# Side-chain changes in a minibinder for Replication protein A

The target is the Replication protein A 14 kDa subunit from Blattodea.

Target sequence: MEEHVIEPRVRVNGGALARHMGRPVSIMGTVLNTHPNGISVELKTTDNQVVTVRMQEPFQEPLSGLVEFHGTVQGKNTVSSDFYLSFPPEFTNNFG

Starting minibinder sequence: SDLLYIEMFRDLAYYALDMRKSEKFVKNMYKEFIKYFGITSKKVLRKLKNIYNLTIKLLKEQQQ

Folding the sequences together gives this model.
Amino acid sequence: MEEHVIEPRVRVNGGALARHMGRPVSIMGTVLNTHPNGISVELKTTDNQVVTVRMQEPFQEPLSGLVEFHGTVQGKNTVSSDFYLSFPPEFTNNFG
Amino acid sequence: SDLLYIEMFRDLAYYALDMRKSEKFVKNMYKEFIKYFGITSKKVLRKLKNIYNLTIKLLKEQQQ
């Protein structure tokens, strides 16, 4: 029961951010751009929206490819994030 | 934690469905996810397999 108690982080795409203002979310997408300061990330979401993720701490590694962010919605296209998981490119190889 | 792995893979499966990826893509993603995180728990593996199987079923329906 302990691990199921009420910390509902909602999985969202870019279009859902506005209705989750101020709430804990997780959001996934591919990195389009990162700011040299290690804080700001432009993320292309699965519904083709561009979302700005603002890290609460600078990321310690280059971010590219598919990344999942956990954070709090700060605006209709902005998330403040305290956790990320960068997926290895091996997860998303296209075998055509 | 175990719950985190299940949630992460479900999000990856959603990604694959939303982006209309191939069955080969999902099979590779499933195998690489288990390998990368070194997942050995039978409970977690069962839940991942269920998510994988559902994802494959839904992809087949998308590709009719």

All structures and binding outcomes described here come from computation, and none has been measured.

## 1. K21E

Binder Lys21 sits in the loop between helices 1 and 2 and has no lasting contact with the target. Replacing it with glutamate reverses its charge.

The mutation is predicted to stabilize the complex, and this variant becomes the working design. Glu21 makes no steady contact either, although binder Asp11 now rests against target Glu68. The contacts do not explain the gain; a longer-range electrostatic effect is one possibility.

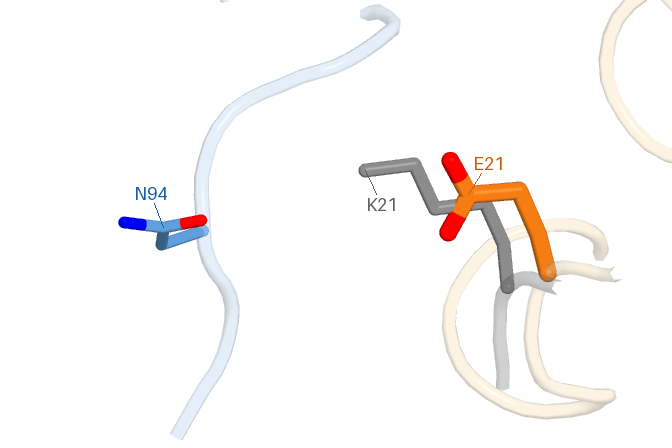
K21E near target Asn94, with the old side chain in gray, the new one in orange and the target in blue. Each close-up shows one of several predicted models, with close polar atoms joined by dashes; the text follows the consensus of the predictions, so the two can differ.

## 2. D18P

In the working design, Asp18 on helix 1 forms a salt bridge with target Arg11, and both touches and hydrogen-bonds to target Thr46. Here it becomes proline.

The variant ranks far lower and is set aside. It has no reliable placement on the target, so its contacts are unknown. Proline lacks both the carboxylate and the backbone NH, so it probably costs the polar contacts and disturbs the helix too.

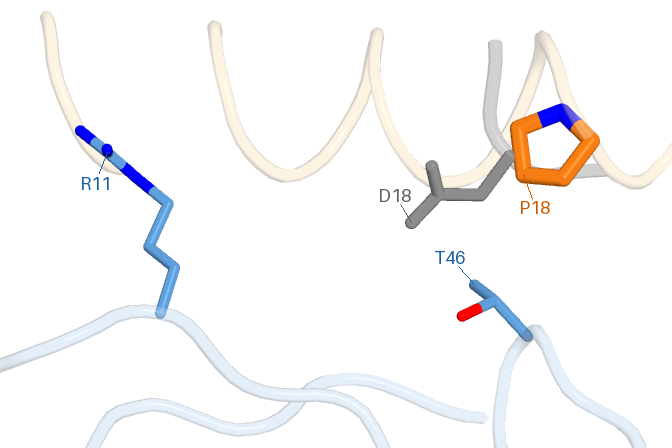
D18P, shown with target Arg11 and Thr46.

## 3. D18L

The same binder aspartate, partner to target Arg11 and Thr46, now becomes leucine, which is similarly branched but nonpolar.

The result is a large predicted loss, and Asp18 stays. Leu18 still touches Thr46, but the salt bridge and hydrogen bond are gone. Because leucine suits a helix well, this variant suggests more clearly than proline that the polar chemistry itself matters.

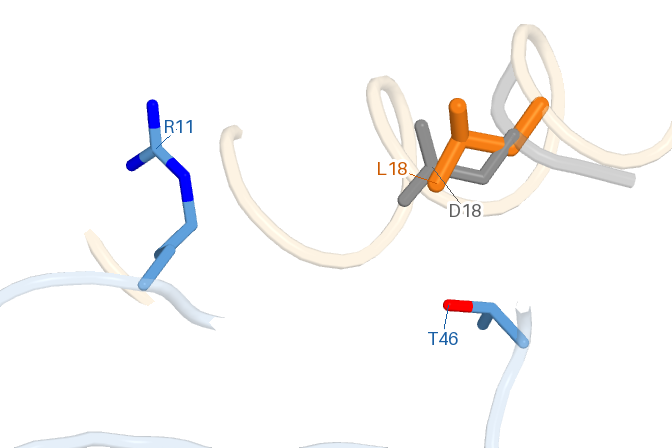
D18L beside target Arg11 and Thr46.

## 4. D18E+Y36M

Binder Asp18, which contacts target Arg11 and Thr46, is lengthened to glutamate. On helix 2, Tyr36, which lies against target Pro88 and Phe91, becomes methionine.

Together they are predicted to destabilize the complex greatly, and neither is kept. No dependable bound arrangement emerges. Glutamate may carry its charge too far out, or methionine may substitute poorly for a flat ring, but the pair does not show which is responsible.

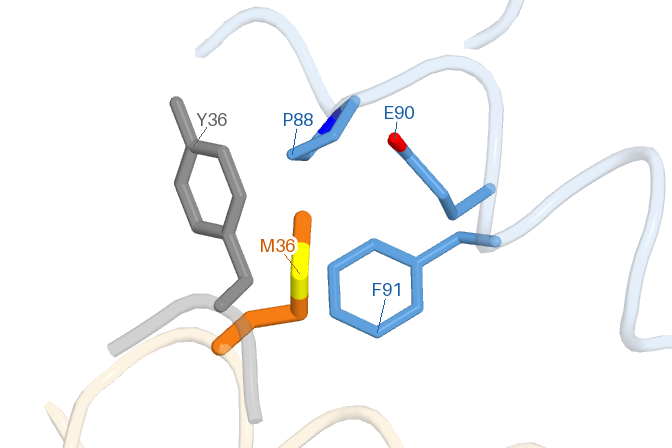
The Y36M mutation with target Pro88, Glu90 and Phe91.

## 5. F33P

Phe33, on binder helix 2, meets the ring of target Phe91. This variant puts proline in its place.

It ranks far below the working design. Pro33 still touches Phe91, but binder Leu12 and Met29 lose that contact. Binder Asn28 gains a hydrogen bond to the Phe91 backbone, while binder Arg10 approaches the like-charged target Arg11. Proline probably distorts the helix and loosens the hydrophobic cluster around Phe91.

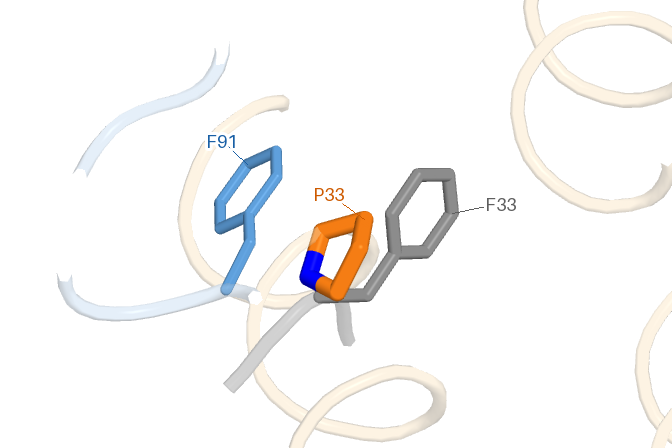
F33P next to target Phe91.

## 6. L12D

Binder Leu12 projects from helix 1 onto target Phe87 and Phe91. It is changed to aspartate.

A large predicted loss follows, so leucine remains. The variant cannot be placed on the target with confidence. A likely reason is that these aromatic rings need a well-fitted nonpolar partner, whereas a carboxylate would have to shed its water with little in return.

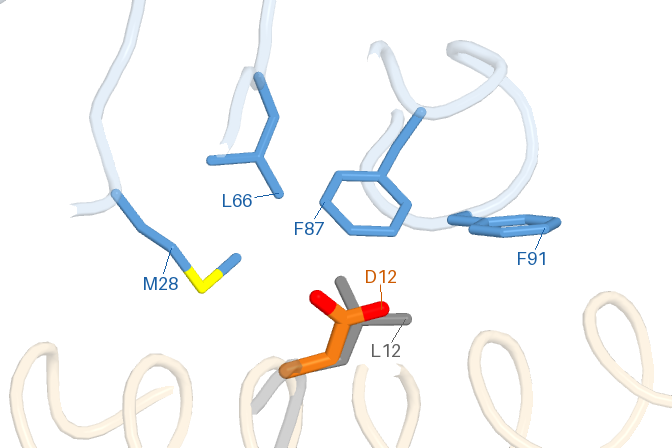
L12D laid onto the working design's pose, with target Met28, Leu66, Phe87 and Phe91.

## 7. K24N+M29I

Both mutations fall on binder helix 2. Lys24, which only grazes target Phe95 and Gly96, becomes asparagine, and Met29, which contacts target Phe91, becomes isoleucine.

The pair ranks far lower and is dropped. Its position on the target is uncertain. Asparagine favors helices less than lysine does, and isoleucine lacks methionine's flexible reach. Either change, or both, could account for the result.

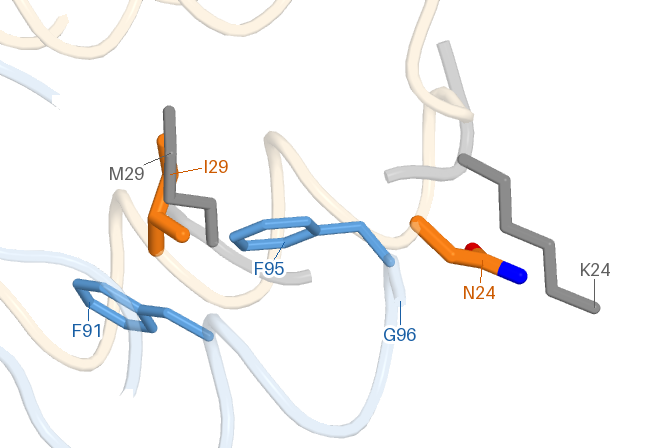
K24N+M29I with target Phe91, Phe95 and Gly96.

## 8. E32K

Glu32, on binder helix 2, lies against target Glu90 and Phe91. Lysine gives this position the opposite charge.

The swap is predicted to destabilize the complex and is not adopted. Lys32 forms no salt bridge with Glu90 and instead touches target Phe95, leaving both former partners. Losing the contact with Phe91 may be the cost. Placing opposite charges near each other does not ensure that they pair.

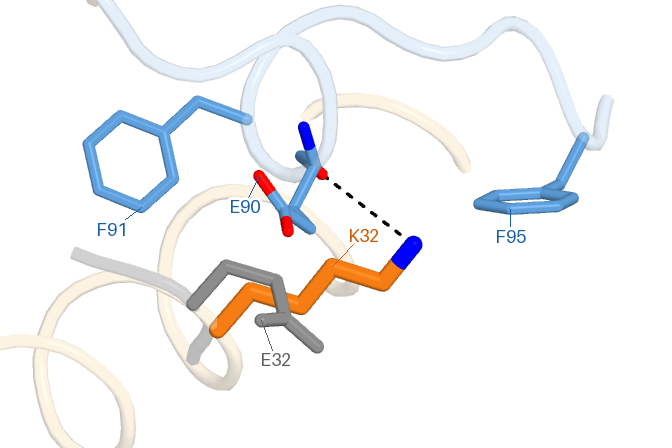
E32K among target Glu90, Phe91 and Phe95.

## 9. L12Y

Binder Leu12, in contact with target Phe87 and Phe91, is replaced by the aromatic tyrosine.

This variant ranks far lower, leaving the working design as it is. No trustworthy bound structure is available to inspect. Tyrosine may be too bulky for the space, and its hydroxyl may be hard to bury. Taken with L12D, this suggests that both size and nonpolar character count here.

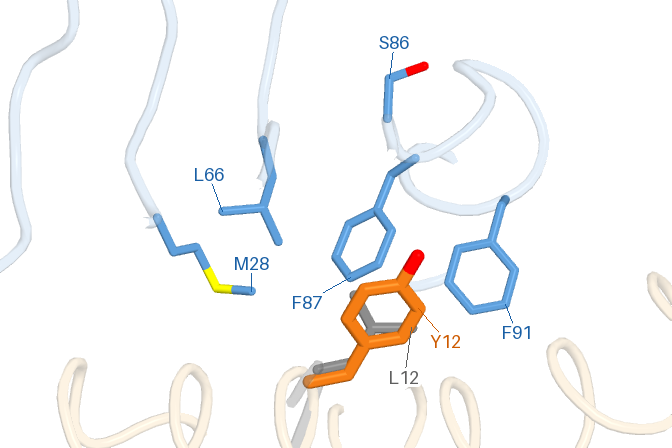
L12Y with target Met28, Leu66, Ser86, Phe87 and Phe91.

## 10. N28K

Asn28, on binder helix 2, hydrogen-bonds to the backbone of target Glu90 and touches target Phe95. It becomes lysine.

The predicted loss is large, and asparagine is retained. Lys28 finds no steady partner, and binder Glu32 loses its contact with Glu90. A short amide seems to fit this stretch of the target in a way that a long, mobile, charged side chain does not.

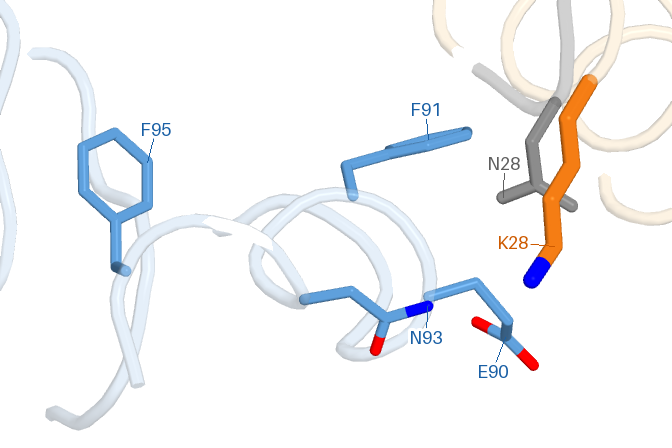
N28K near target Glu90, Phe91, Asn93 and Phe95.

## 11. K24I

Binder Lys24, which brushes target Phe95 and Gly96, is now changed on its own, to isoleucine.

The mutation is predicted to destabilize the complex strongly, so Lys24 stays. Ile24 has no lasting target contact. Binder Met29 moves from target Phe91 to Phe95, and binder Glu32 leaves target Glu90. Position 24 may therefore influence how helix 2 sits, despite touching so little itself.

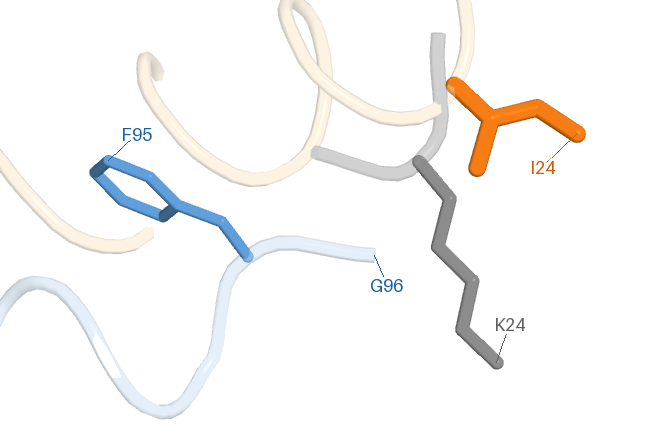
K24I beside target Phe95 and Gly96.

## 12. D11E

Asp11, on binder helix 1, rests against target Glu68 despite their shared negative charge. Glutamate extends it by a methylene group.

The variant ranks far lower and is discarded. Glu11 forms a salt bridge with target Arg11 but stays close to Glu68. Along helix 2, binder Phe25, Met29 and Glu32 lose target Thr92, Phe91 and Glu90, respectively, and new contacts form with target Asn94 and Phe95. The longer side chain may displace the binder enough to outweigh the salt bridge.

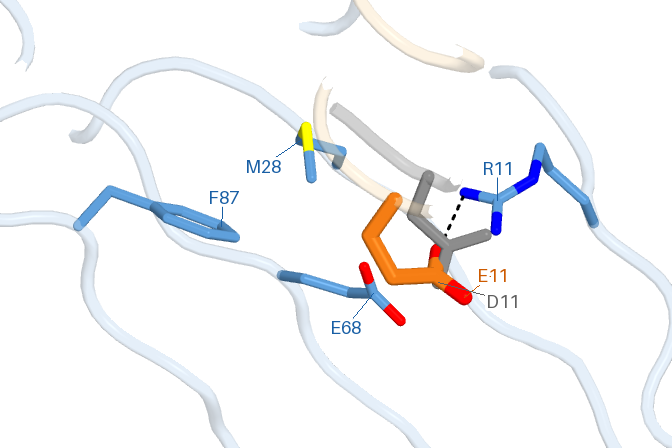
D11E with target Arg11, Met28, Glu68 and Phe87.

## 13. M19Y

Met19, near the end of binder helix 1, leans on target Thr46. Tyrosine takes its place.

This brings a large predicted loss, and methionine is kept. The binder's placement is too uncertain for contacts to explain why. Possibly a broad, rigid ring cannot settle beside Thr46 as a slender, flexible chain can.

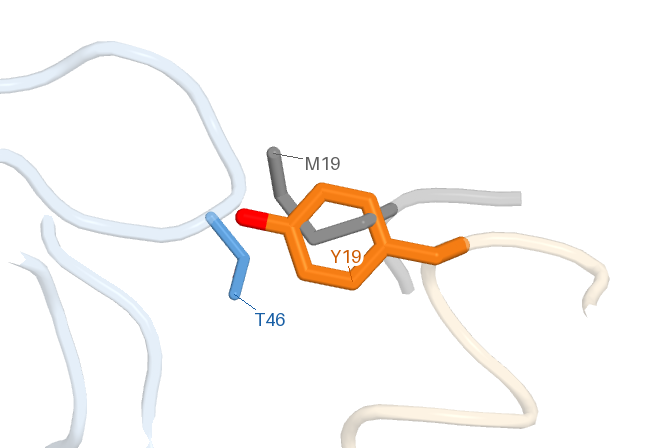
M19Y next to target Thr46.

## 14. E7S+E32A

Binder Glu7, on helix 1 with no steady target contact, becomes serine. Binder Glu32, which touches target Glu90 and Phe91, becomes alanine.

The pair gives a predicted gain, and both mutations join K21E in the working design. Ser7 also lacks a steady partner, while Ala32 keeps Phe91 and no longer touches Glu90. Alanine may help by favoring the helix and removing an acid near Glu90, but neither mutation is tested alone, so the credit cannot be assigned.

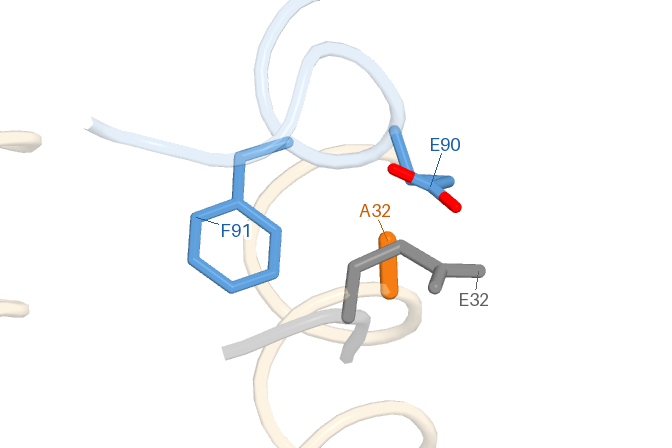
The E32A mutation with target Glu90 and Phe91.

## 15. A32I

The binder's new Ala32, which touches target Phe91, is enlarged to isoleucine.

The variant ranks far below the working design, so alanine stays. Ile32 reaches target Pro88, Glu90 and Phe91, but the binder shifts: its Tyr36 and Phe37 come off Phe91, and its Phe25 leaves target Thr92. The branched side chain probably acts as a wedge, gaining contacts at its neighbors' expense.

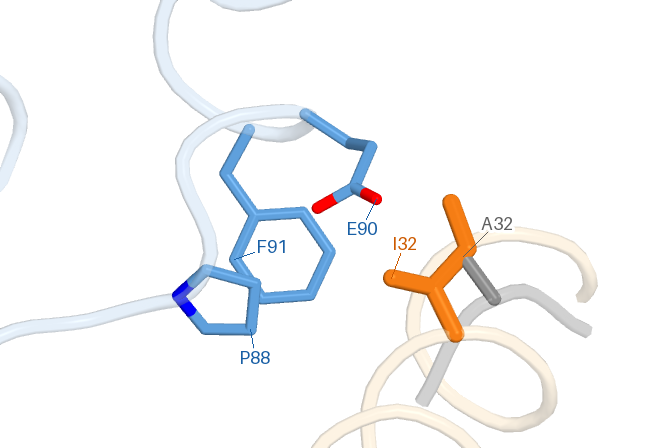
A32I among target Pro88, Glu90 and Phe91.

## 16. M8Y+L12F

On binder helix 1, Met8 contacts target Leu85 and Phe87, and Leu12 contacts target Phe87 and Phe91. They become tyrosine and phenylalanine, respectively.

The combination is predicted to destabilize the complex severely and is not carried forward. It yields no convincing bound arrangement. Rings one helical turn apart may overcrowd the surface around Phe87. That would agree with L12Y, although the separate effects are unknown.

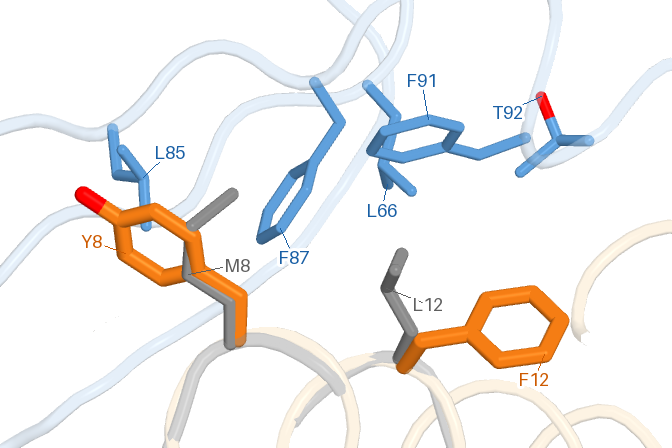
M8Y+L12F laid onto the working design's pose, with target Leu66, Leu85, Phe87, Phe91 and Thr92.

## 17. D11S

Binder Asp11, still against the like-charged target Glu68, is changed to the small, neutral serine.

The ranking is essentially unchanged, and the working design keeps Asp11. Ser11 hydrogen-bonds to target Arg11 and Glu68 and touches target Met28, yet these contacts bring no clear predicted gain. Alongside D11E, this suggests that being short matters more here than being charged.

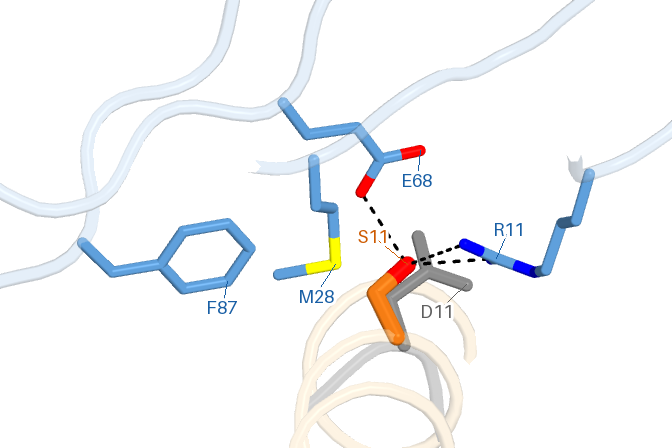
D11S with target Arg11, Met28, Glu68 and Phe87.

## 18. F25A

Phe25, early in binder helix 2, rests on target Thr92. Mutation to alanine removes its ring.

The result is a large predicted gain, and the mutation enters the working design. Ala25 contacts target Asn94 and Phe95, and binder Tyr15, Ala16 and Glu21 all now touch Phe95 too. The binder's ring probably occupied space that the target's own ring can fill, so trimming it opens a pocket between the helices.

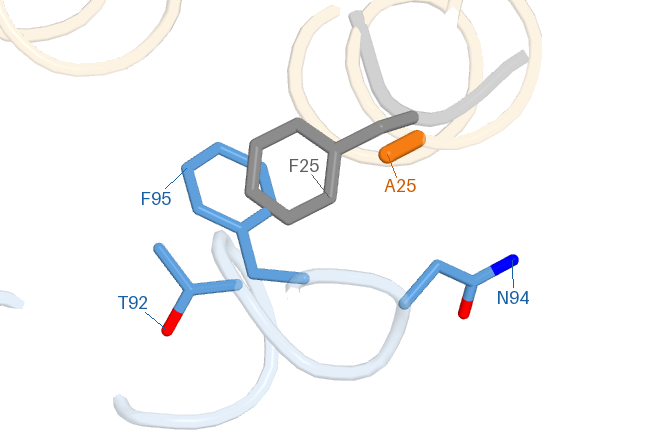
F25A with target Thr92, Asn94 and Phe95.

## The resulting design

The best design overall carries E7S+K21E+F25A+E32A. It ranks far higher than the start, and its interface is predicted with confidence.

Final sequence: SDLLYISMFRDLAYYALDMRESEKAVKNMYKAFIKYFGITSKKVLRKLKNIYNLTIKLLKEQQQ

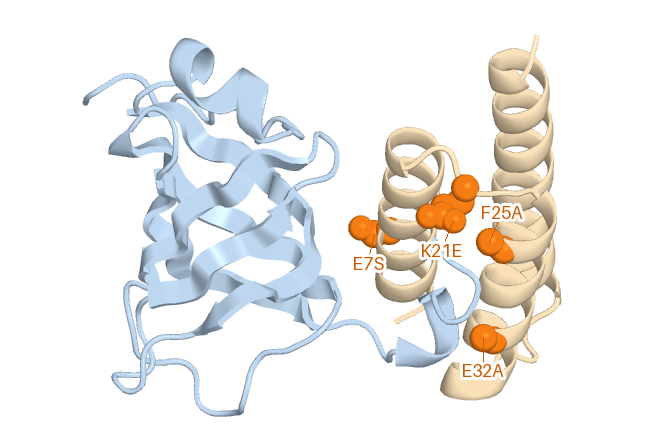
The whole final complex, with the target in pale blue, the binder in pale orange and side chains that differ from the start as orange spheres.

## What this target wants from a binder

The predictions favor a closely fitted hydrophobic surface around the target's phenylalanines. Binder Leu12, Met29, Ala32, Phe33, Tyr36 and Phe37 surround target Phe91, while binder Met8 and Leu12 cover target Phe87. Position 12 does best with a medium-sized aliphatic side chain, and position 32 appears to suit a small one. Alanine at binder position 25 seems to make room for target Phe95, next to binder Tyr15, which also spans target Met28, Thr46 and Leu66.

Around this core, the predictions favor short polar binder residues: aspartate or serine at 11, aspartate at 18 and asparagine at 28, although their exact contacts vary between models. They also favor keeping the binder's flexible Met19 and Lys24, with glutamate at loop position 21.

The changes to avoid, on this evidence, are proline in the interface helices, a charge or a large ring at position 12, and bulkier side chains at 11, 19 or 32. A new contact is unlikely to pay off if it pulls neighboring binder residues away from target Phe91.